Researcher: A leucine on one strand of this target, a GFA family protein from Pseudomonadota, sits amid the aromatic side chains of a nanobody.

The target sequence is MRIAQCRCGAVSVQCAKEPVGVSVCHCLACQQRTGSVLAAQARFEEGSILISGQTNSYIRAADSGARVLYLFCPRCADTIAYVNEREPDLVAIPLGAFADPHFPAPTVSSYEHRAHSWVLVAGLGETIAPEGLKDDVAGT

The starting nanobody is EVQLVESGGGLVQAGGSLRLSCAASGSFSYIYNMGWYRQAPGKQRVVVASINAFGNTDYSNSVKGRFTISRDNAKNTVYLQMNSLKPEDTAVYYCWLRDFSQNDYWGQGTQVTVSS

Here is the predicted structure of the unmutated complex.
């Protein structure tokens, strides 16, 4: 059983199973949405999660792509869940909502050509960057 | 508490049309799936049509091509346009909603009667 929450606790997600995948995305839309340099999320079977609390929603439509439904807390604005129309049986939960630094690591990285050059995700894609660069980022 | 308000049932001649609607109000998690079930006298309640938040639909074989389900996400309302009605479509029609907390919500039912 894994539990995710928005920052204020008004919306929570109970996950009965392990995630079917954990990924990061560097696309510019994900950067804008998170207000950060990437998005990281875990995907779960829809029937294996329970979302408690009131949410607001936003559907992002693309001219040539699938739509994405976003659910967020109306009190603190945190995104708690989202669903891609092309994978309607999977629900994505932001990794940060688990507030668990031991959460399973991403195994997939998308849109790396949009990544900031100083952002490295260990164990993904190409050869791991020098430790000095990681130490500089992690030294916050 | 969640309240579902159904409307649009009634008596119609075979070949006619009816439009059902069902609006949800109250406190619930996001409504991901909506649909319609029906129950004929002496039979079990069976699915007629369903629709998800993106508008993707599924129909029972007995109504494909004659019935159209739609939803208005802003109003939490689901509709069923029923064309080319047959006496076999006579039943109590129930709207059904499912939220992301895995709760099912059922309307009180509306009678549809199709005369031959």
């Amino acid at each position: 059983m894994r539990i995710a929450q928005c920052r204020c606790g008004a919306v929570s997600v109970q996950c009965a199973k392990e995630p079917v995948g954990v990924s990061v995305c560097h696309c510019l839309a994900c950067q804008q949405r998170t207000g950060s340099v990437l998005a990281a999320q875990a995907r779960f079977e829809e029937g294996s999660i329970l979302i408690s609390g009131q949410t607001n929603s936003y559907i992002r439509a693309a001219d040539s792509g699938a739509r994405v439904l976003y659910l967020f807390c109306p009190r603190c604005a945190d995104t708690i869940a989202y669903v891609n129309e092309r994978e309607p049986d999977l629900v994505a939960i932001p990794l940060g909502a688990f507030a668990d630094p031991h959460f399973p690591a991403p195994t997939v990285s998308s849109y790396e050509h949009r990544a900031h050059s100083w952002v490295l995700v260990a164990g993904l894609g190409e050869t791991i960057a020098p430790e000095g660069l990681k130490d500089d980022v992690a030294g916050t | 508490e969640v309240q579902l308000v159904e409307s649009g049932g009634g008596l119609v001649q075979a070949g006619g049309s009816l439009r059902l609607s069902c609006a949800a109000s109250g406190s619930f998690s996001y409504i991901y799936n909506m649909g319609w079930y029906r129950q004929a006298p002496g039979k079990q309640r069976v699915v007629v049509a369903s629709i998800n938040a993106f508008g993707n639909t599924d129909y029972s074989n007995s109504v494909k091509g004659r019935f159209t389900i739609s939803r208005d996400n802003a109003k939490n309302t689901v509709y069923l346009q029923m064309n080319s009605l047959k006496p076999e479509d006579t039943a109590v029609y129930y709207c059904w909603l499912r939220d992301f907390s895995q709760n099912d919500y059922w309307g009180q039912g509306t009678q549809v009667t199709v005369s031959s």

Numbering runs sequentially along each chain, with no antibody scheme. How do the two meet?

Modeller: Every structure and binding outcome here is a computer prediction, not a measurement. That leucine is the target's Leu69, contacted by the binder's Tyr30 and Tyr32 in CDR1, Phe54 in CDR2 and Phe100 in CDR3. The binder's Ser29 and Ser101 hydrogen-bond to the backbone of target Ile51, and its Gln102 to target Glu46. This design is the initial baseline.

Researcher: Does the binder mutant with p.Ala53Pro and p.Ser101Met hold the target as well?

Modeller: Yes, and far better, by prediction. In CDR2, Ala53 only grazes the target's Ile59 and Leu69, whereas proline rests against Leu69 and may stiffen the loop. Methionine trades the serine's hydrogen bond for packing along the target's Leu50, Ile51 and Ser52. Added nonpolar contact plausibly helps, though neither mutation can take the credit alone. Both enter the baseline.

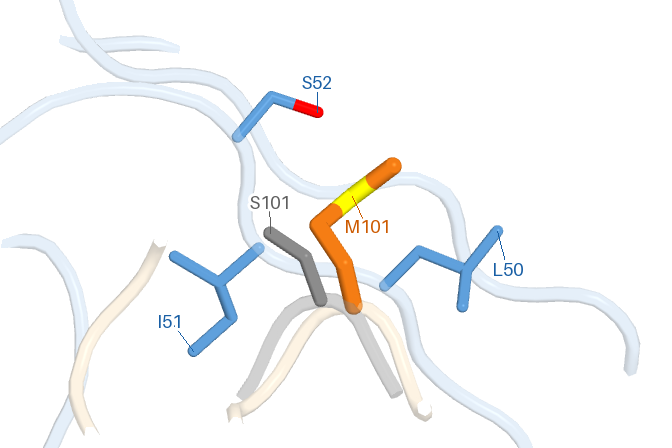
The p.Ser101Met mutation beside target Leu50, Ile51 and Ser52, with the old side chain gray, the new one orange and target residues blue. In every panel, a dashed line is a polar contact in that particular model; the discussion ignores those that don't recur across predictions.

Researcher: Is binding diminished with p.Ser29Tyr and p.Tyr32Val?

Modeller: Yes, predicted binding falls sharply. In the baseline, Ser29 bonds to the target's Ile51 backbone, while Tyr32 lies against its Leu69 and Val83 and bonds to its Pro88 backbone. Tyrosine may crowd position 29, and valine lacks reach. The mutant cannot be placed reliably, so its contacts are unknown and the baseline stays.

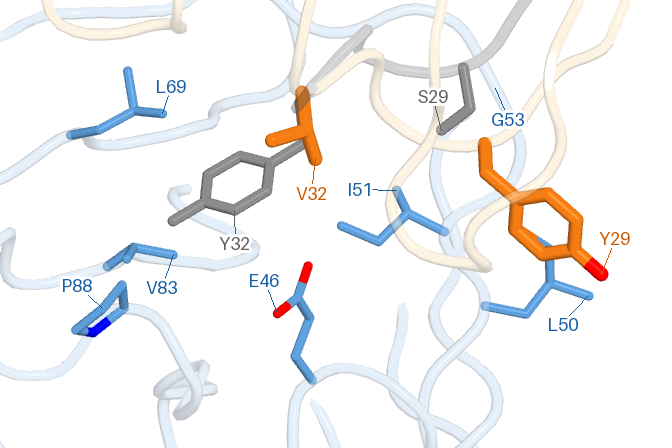
The p.Ser29Tyr and p.Tyr32Val mutations near target Ile51, Leu69, Val83 and Pro88.

Researcher: For binding, keep or toss p.Tyr30Asn?

Modeller: Toss; modelled binding worsens greatly, and the pose becomes uncertain. Tyr30 covers the target's Ser57, Leu69 and Leu71. A short, polar amide is probably a poor substitute for a ring over those leucines.

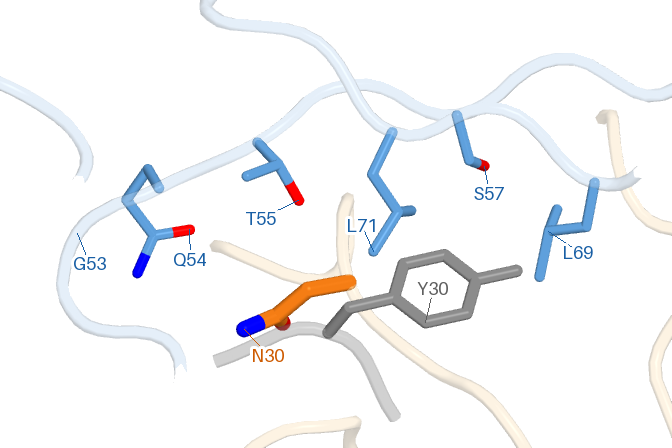
The p.Tyr30Asn mutation beside target Ser57, Leu69 and Leu71.

Researcher: Will the target be bound less tightly after p.Tyr30Arg and p.Met101Val?

Modeller: Yes, much less tightly in the prediction, with no dependable arrangement. Arginine would bring charge to the leucines under Tyr30, and valine may fall short of methionine's reach along target residues 50 to 52. Either could be responsible.

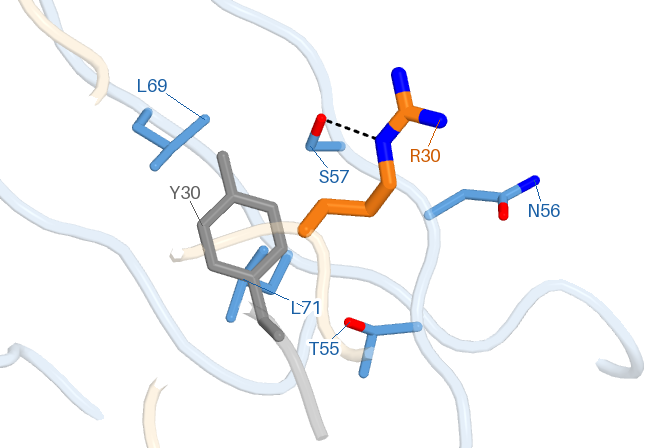
The p.Tyr30Arg mutation near target Ser57, Leu69 and Leu71.

Researcher: Would the binder do better or worse with p.Tyr30Leu and p.Tyr32Ile?

Modeller: Far worse, apparently; the model finds no convincing fit. Both replacements are hydrophobic, but they remove the flat rings on target Leu69 and the hydrogen bond to its Pro88. Greasiness alone seems insufficient for this pair.

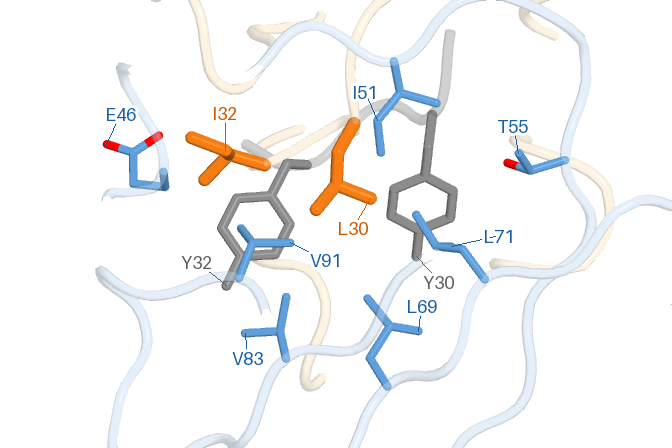
The p.Tyr30Leu and p.Tyr32Ile mutations near target Leu69, Leu71 and Val83.

Researcher: Does the mutant with p.Pro53Gln and p.Phe54Ile hold on as well as the baseline?

Modeller: No, its predicted hold is far weaker and its position unclear. Pro53 meets target Leu69, while Phe54 spreads across the target's Ile59, Arg67, Val68, Leu69, Val83 and Glu85, its backbone bonding to Arg67. Isoleucine probably covers less, and glutamine gives up proline's rigidity.

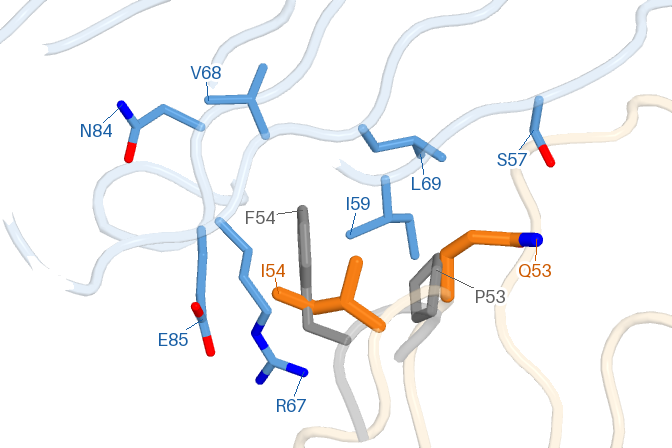
The p.Pro53Gln and p.Phe54Ile mutations, overlaid on the baseline pose near target Ile59, Arg67 and Leu69.

Researcher: Is binding diminished by p.Phe28Trp with p.Met101Gln?

Modeller: Yes, heavily, according to the model, which leaves the docking unresolved. Phe28 in CDR1 only brushes target Gln54, so contacts say little about tryptophan there. Glutamine is about as long as methionine, but its polar tip may suit the target's Leu50 and Ile51 less well.

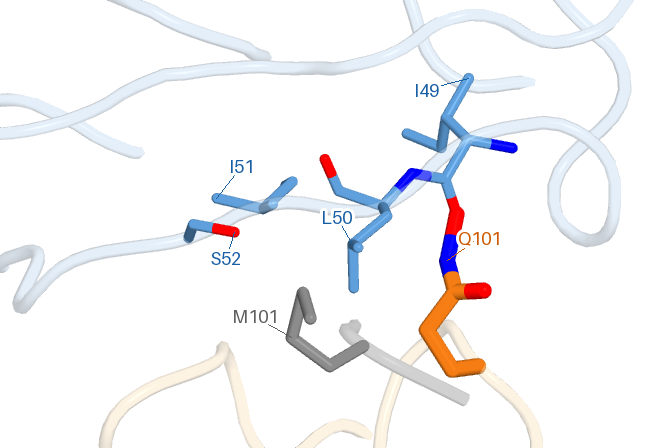
The p.Met101Gln mutation beside target Leu50, Ile51 and Ser52.

Researcher: Keep or toss p.Ser27Gly?

Modeller: Toss; computed binding drops steeply, with no trustworthy pose. Ser27 hardly meets target Gln54, so its contacts don't explain this. Glycine might loosen CDR1.

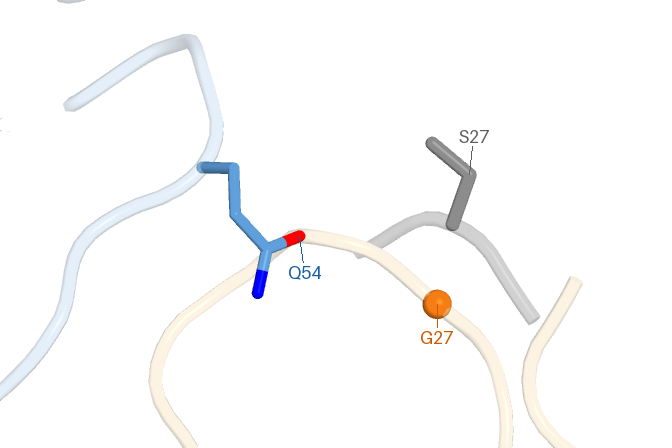
The p.Ser27Gly mutation near target Gln54.

Researcher: Will the target be bound less tightly after p.Phe100Leu?

Modeller: Yes, far less tightly, the prediction says, and the placement is doubtful. Phe100 nestles among the target's Glu46, Ile51, Leu71 and Val91, with a backbone-to-backbone hydrogen bond to Ile51. The smaller leucine may underfill this largely nonpolar space.

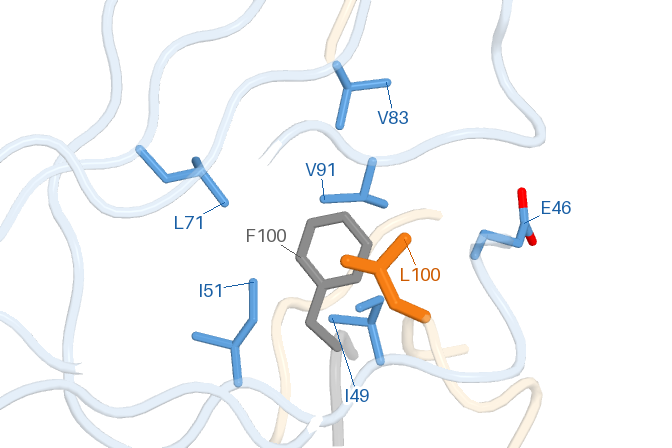
The p.Phe100Leu mutation among target Glu46, Ile51, Leu71 and Val91.

Researcher: Would binding be better or worse with p.Ser29Asn and p.Tyr32Leu?

Modeller: Much worse in the model, which settles on no clear complex. Asparagine can form hydrogen bonds, but perhaps not with serine's geometry at target Ile51. Leucine has no hydroxyl to offer target Pro88. The two effects cannot be separated.

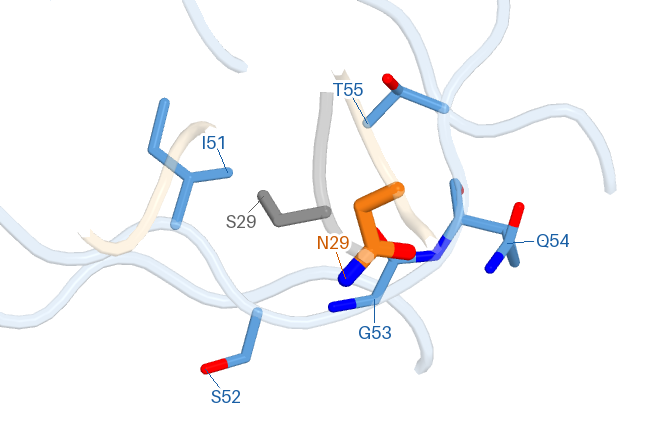
The p.Ser29Asn mutation, overlaid on the baseline pose near target Ile51, Ser52 and Gly53.

Researcher: Does the mutant with p.Tyr32Lys and p.Phe54Asn hold on as well?

Modeller: No, it is expected to hold far less well, and its orientation is uncertain. Both original rings lie on the target's Leu69 and Val83, where a charge and a small amide are probably poor partners.

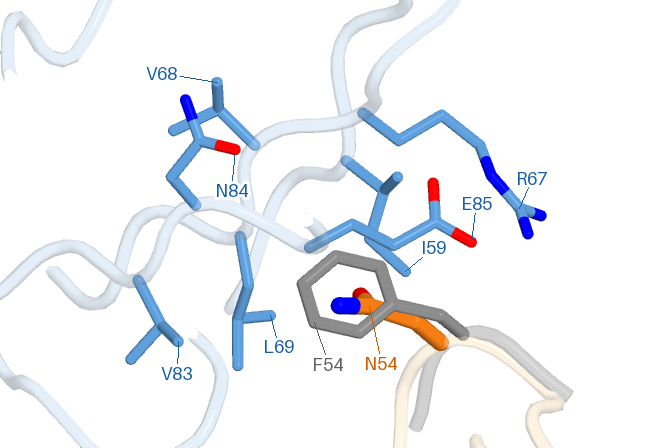
The p.Phe54Asn mutation, overlaid on the baseline pose near target Arg67, Leu69 and Val83.

Researcher: Is binding diminished when p.Tyr32Trp accompanies p.Phe54Asn?

Modeller: Yes, markedly, again without a credible predicted pose. Tryptophan keeps position 32 aromatic, but may not reproduce the bond to target Pro88. Losing Phe54's broad packing could also account for the whole drop.

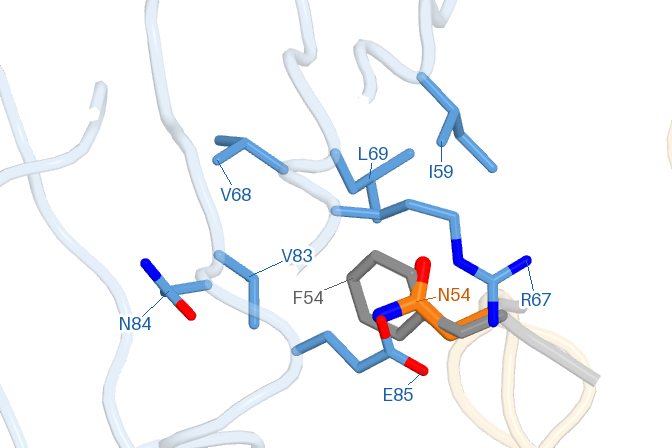
The p.Phe54Asn mutation, overlaid on the baseline pose near target Ile59, Val68 and Glu85.

Researcher: Keep or toss p.Tyr32Ile with p.Met101Phe?

Modeller: Toss; predicted binding is far poorer and the geometry unreliable. Isoleucine removes Tyr32's ring and hydroxyl, while rigid phenylalanine may follow target residues 50 to 52 less readily than flexible methionine.

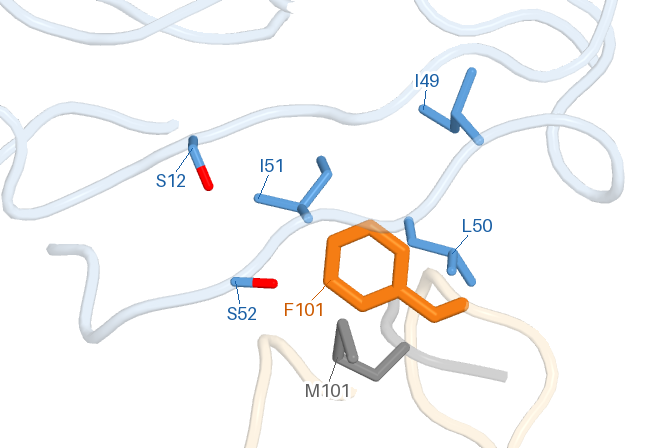
The p.Met101Phe mutation, overlaid on the baseline pose near target Leu50, Ile51 and Ser52.

Researcher: Will the target be bound less tightly after p.Ser27Leu and p.Tyr32Arg?

Modeller: Yes, much less tightly as modelled, with no firm placement. Arginine would put charge beside the target's Leu69 and Val83. But position 27 has already proved sensitive despite little contact, so leucine may share the blame.

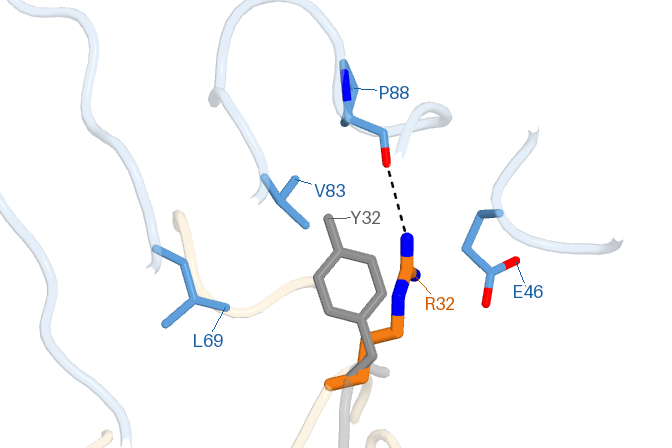
The p.Tyr32Arg mutation near target Glu46, Leu69, Val83 and Pro88.

Researcher: Would the binder do better or worse after p.Asn52Met?

Modeller: Far worse, by prediction, and the pose is in doubt. Asn52 only skims target Pro88, which doesn't explain the loss. Its amide may help shape CDR2.

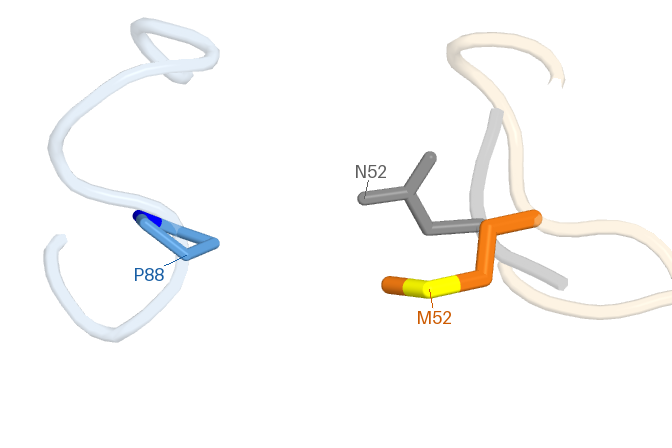
The p.Asn52Met mutation near target Pro88.

Researcher: Does the p.Phe100Tyr mutant hold on as well?

Modeller: No, its computed grip is far weaker, and no arrangement is convincing. The added hydroxyl may be crowded or lack a partner among the target's Ile51, Leu71 and Val91. Together with the leucine result, this suggests a close fit to phenylalanine.

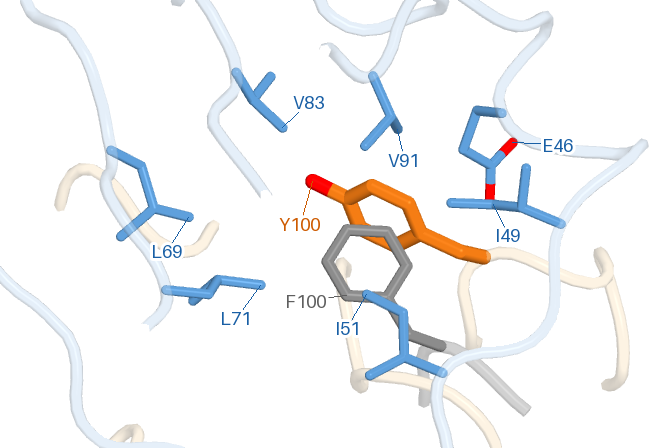
The p.Phe100Tyr mutation among target Ile51, Leu71 and Val91.

Researcher: Is binding diminished in the p.Asn56Gln mutant?

Modeller: No, predicted binding is enhanced. Asn56 in CDR2 makes only glancing contact with the target's Arg67 and Glu85, whereas glutamine hydrogen-bonds to the Glu85 backbone. One extra methylene probably brings the amide within reach. This mutant becomes the baseline.

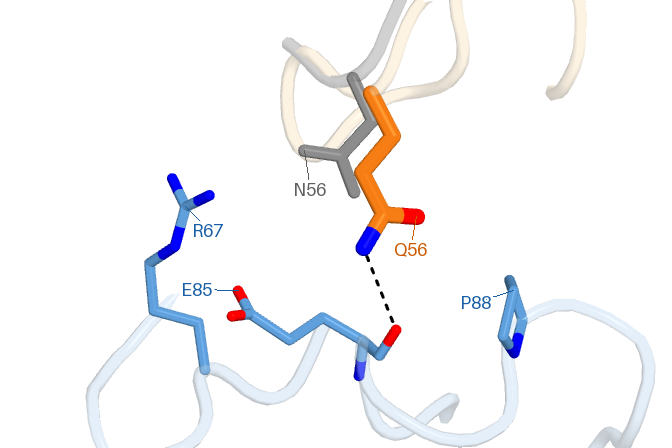
The p.Asn56Gln mutation near target Arg67, Glu85 and Pro88.

Researcher: Which design comes out best overall?

Modeller: The one carrying p.Ala53Pro, p.Asn56Gln and p.Ser101Met. It is predicted to bind far better than the starting nanobody, and its interface is modelled with confidence.

Its sequence is EVQLVESGGGLVQAGGSLRLSCAASGSFSYIYNMGWYRQAPGKQRVVVASINPFGQTDYSNSVKGRFTISRDNAKNTVYLQMNSLKPEDTAVYYCWLRDFMQNDYWGQGTQVTVSS

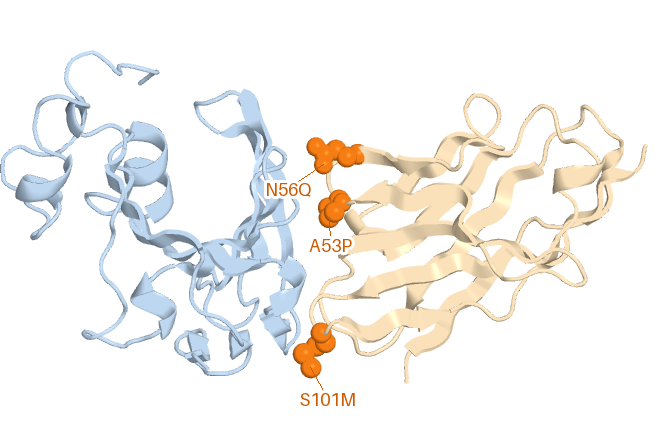
The whole final complex, with the target pale blue, the binder pale orange and side chains that differ from the start as orange spheres.

Researcher: So what does this target want from a binder?

Modeller: The predictions favor aromatic cover for its nonpolar strand surface around Ile51, Leu69, Leu71, Val83 and Val91. Single mutations support the binder's Tyr30 and Phe100. Tyr32 and Phe54 also pack widely, though they change only alongside other mutations. Pro53 and Met101 are favored as a pair, adding compact and flexible nonpolar contact respectively.

Around that core, the model favors polar groups of suitable reach: the binder's Ser29, Tyr32 and Gln56 bond to the target backbone at Ile51, Pro88 and Glu85, and its Gln102 to target Glu46.

The predictions argue against swapping the rings for smaller or charged side chains, or adding a hydroxyl at position 100. They also favor leaving the binder's Ser27 and Asn52 in place, since slight contact does not make a residue free to change.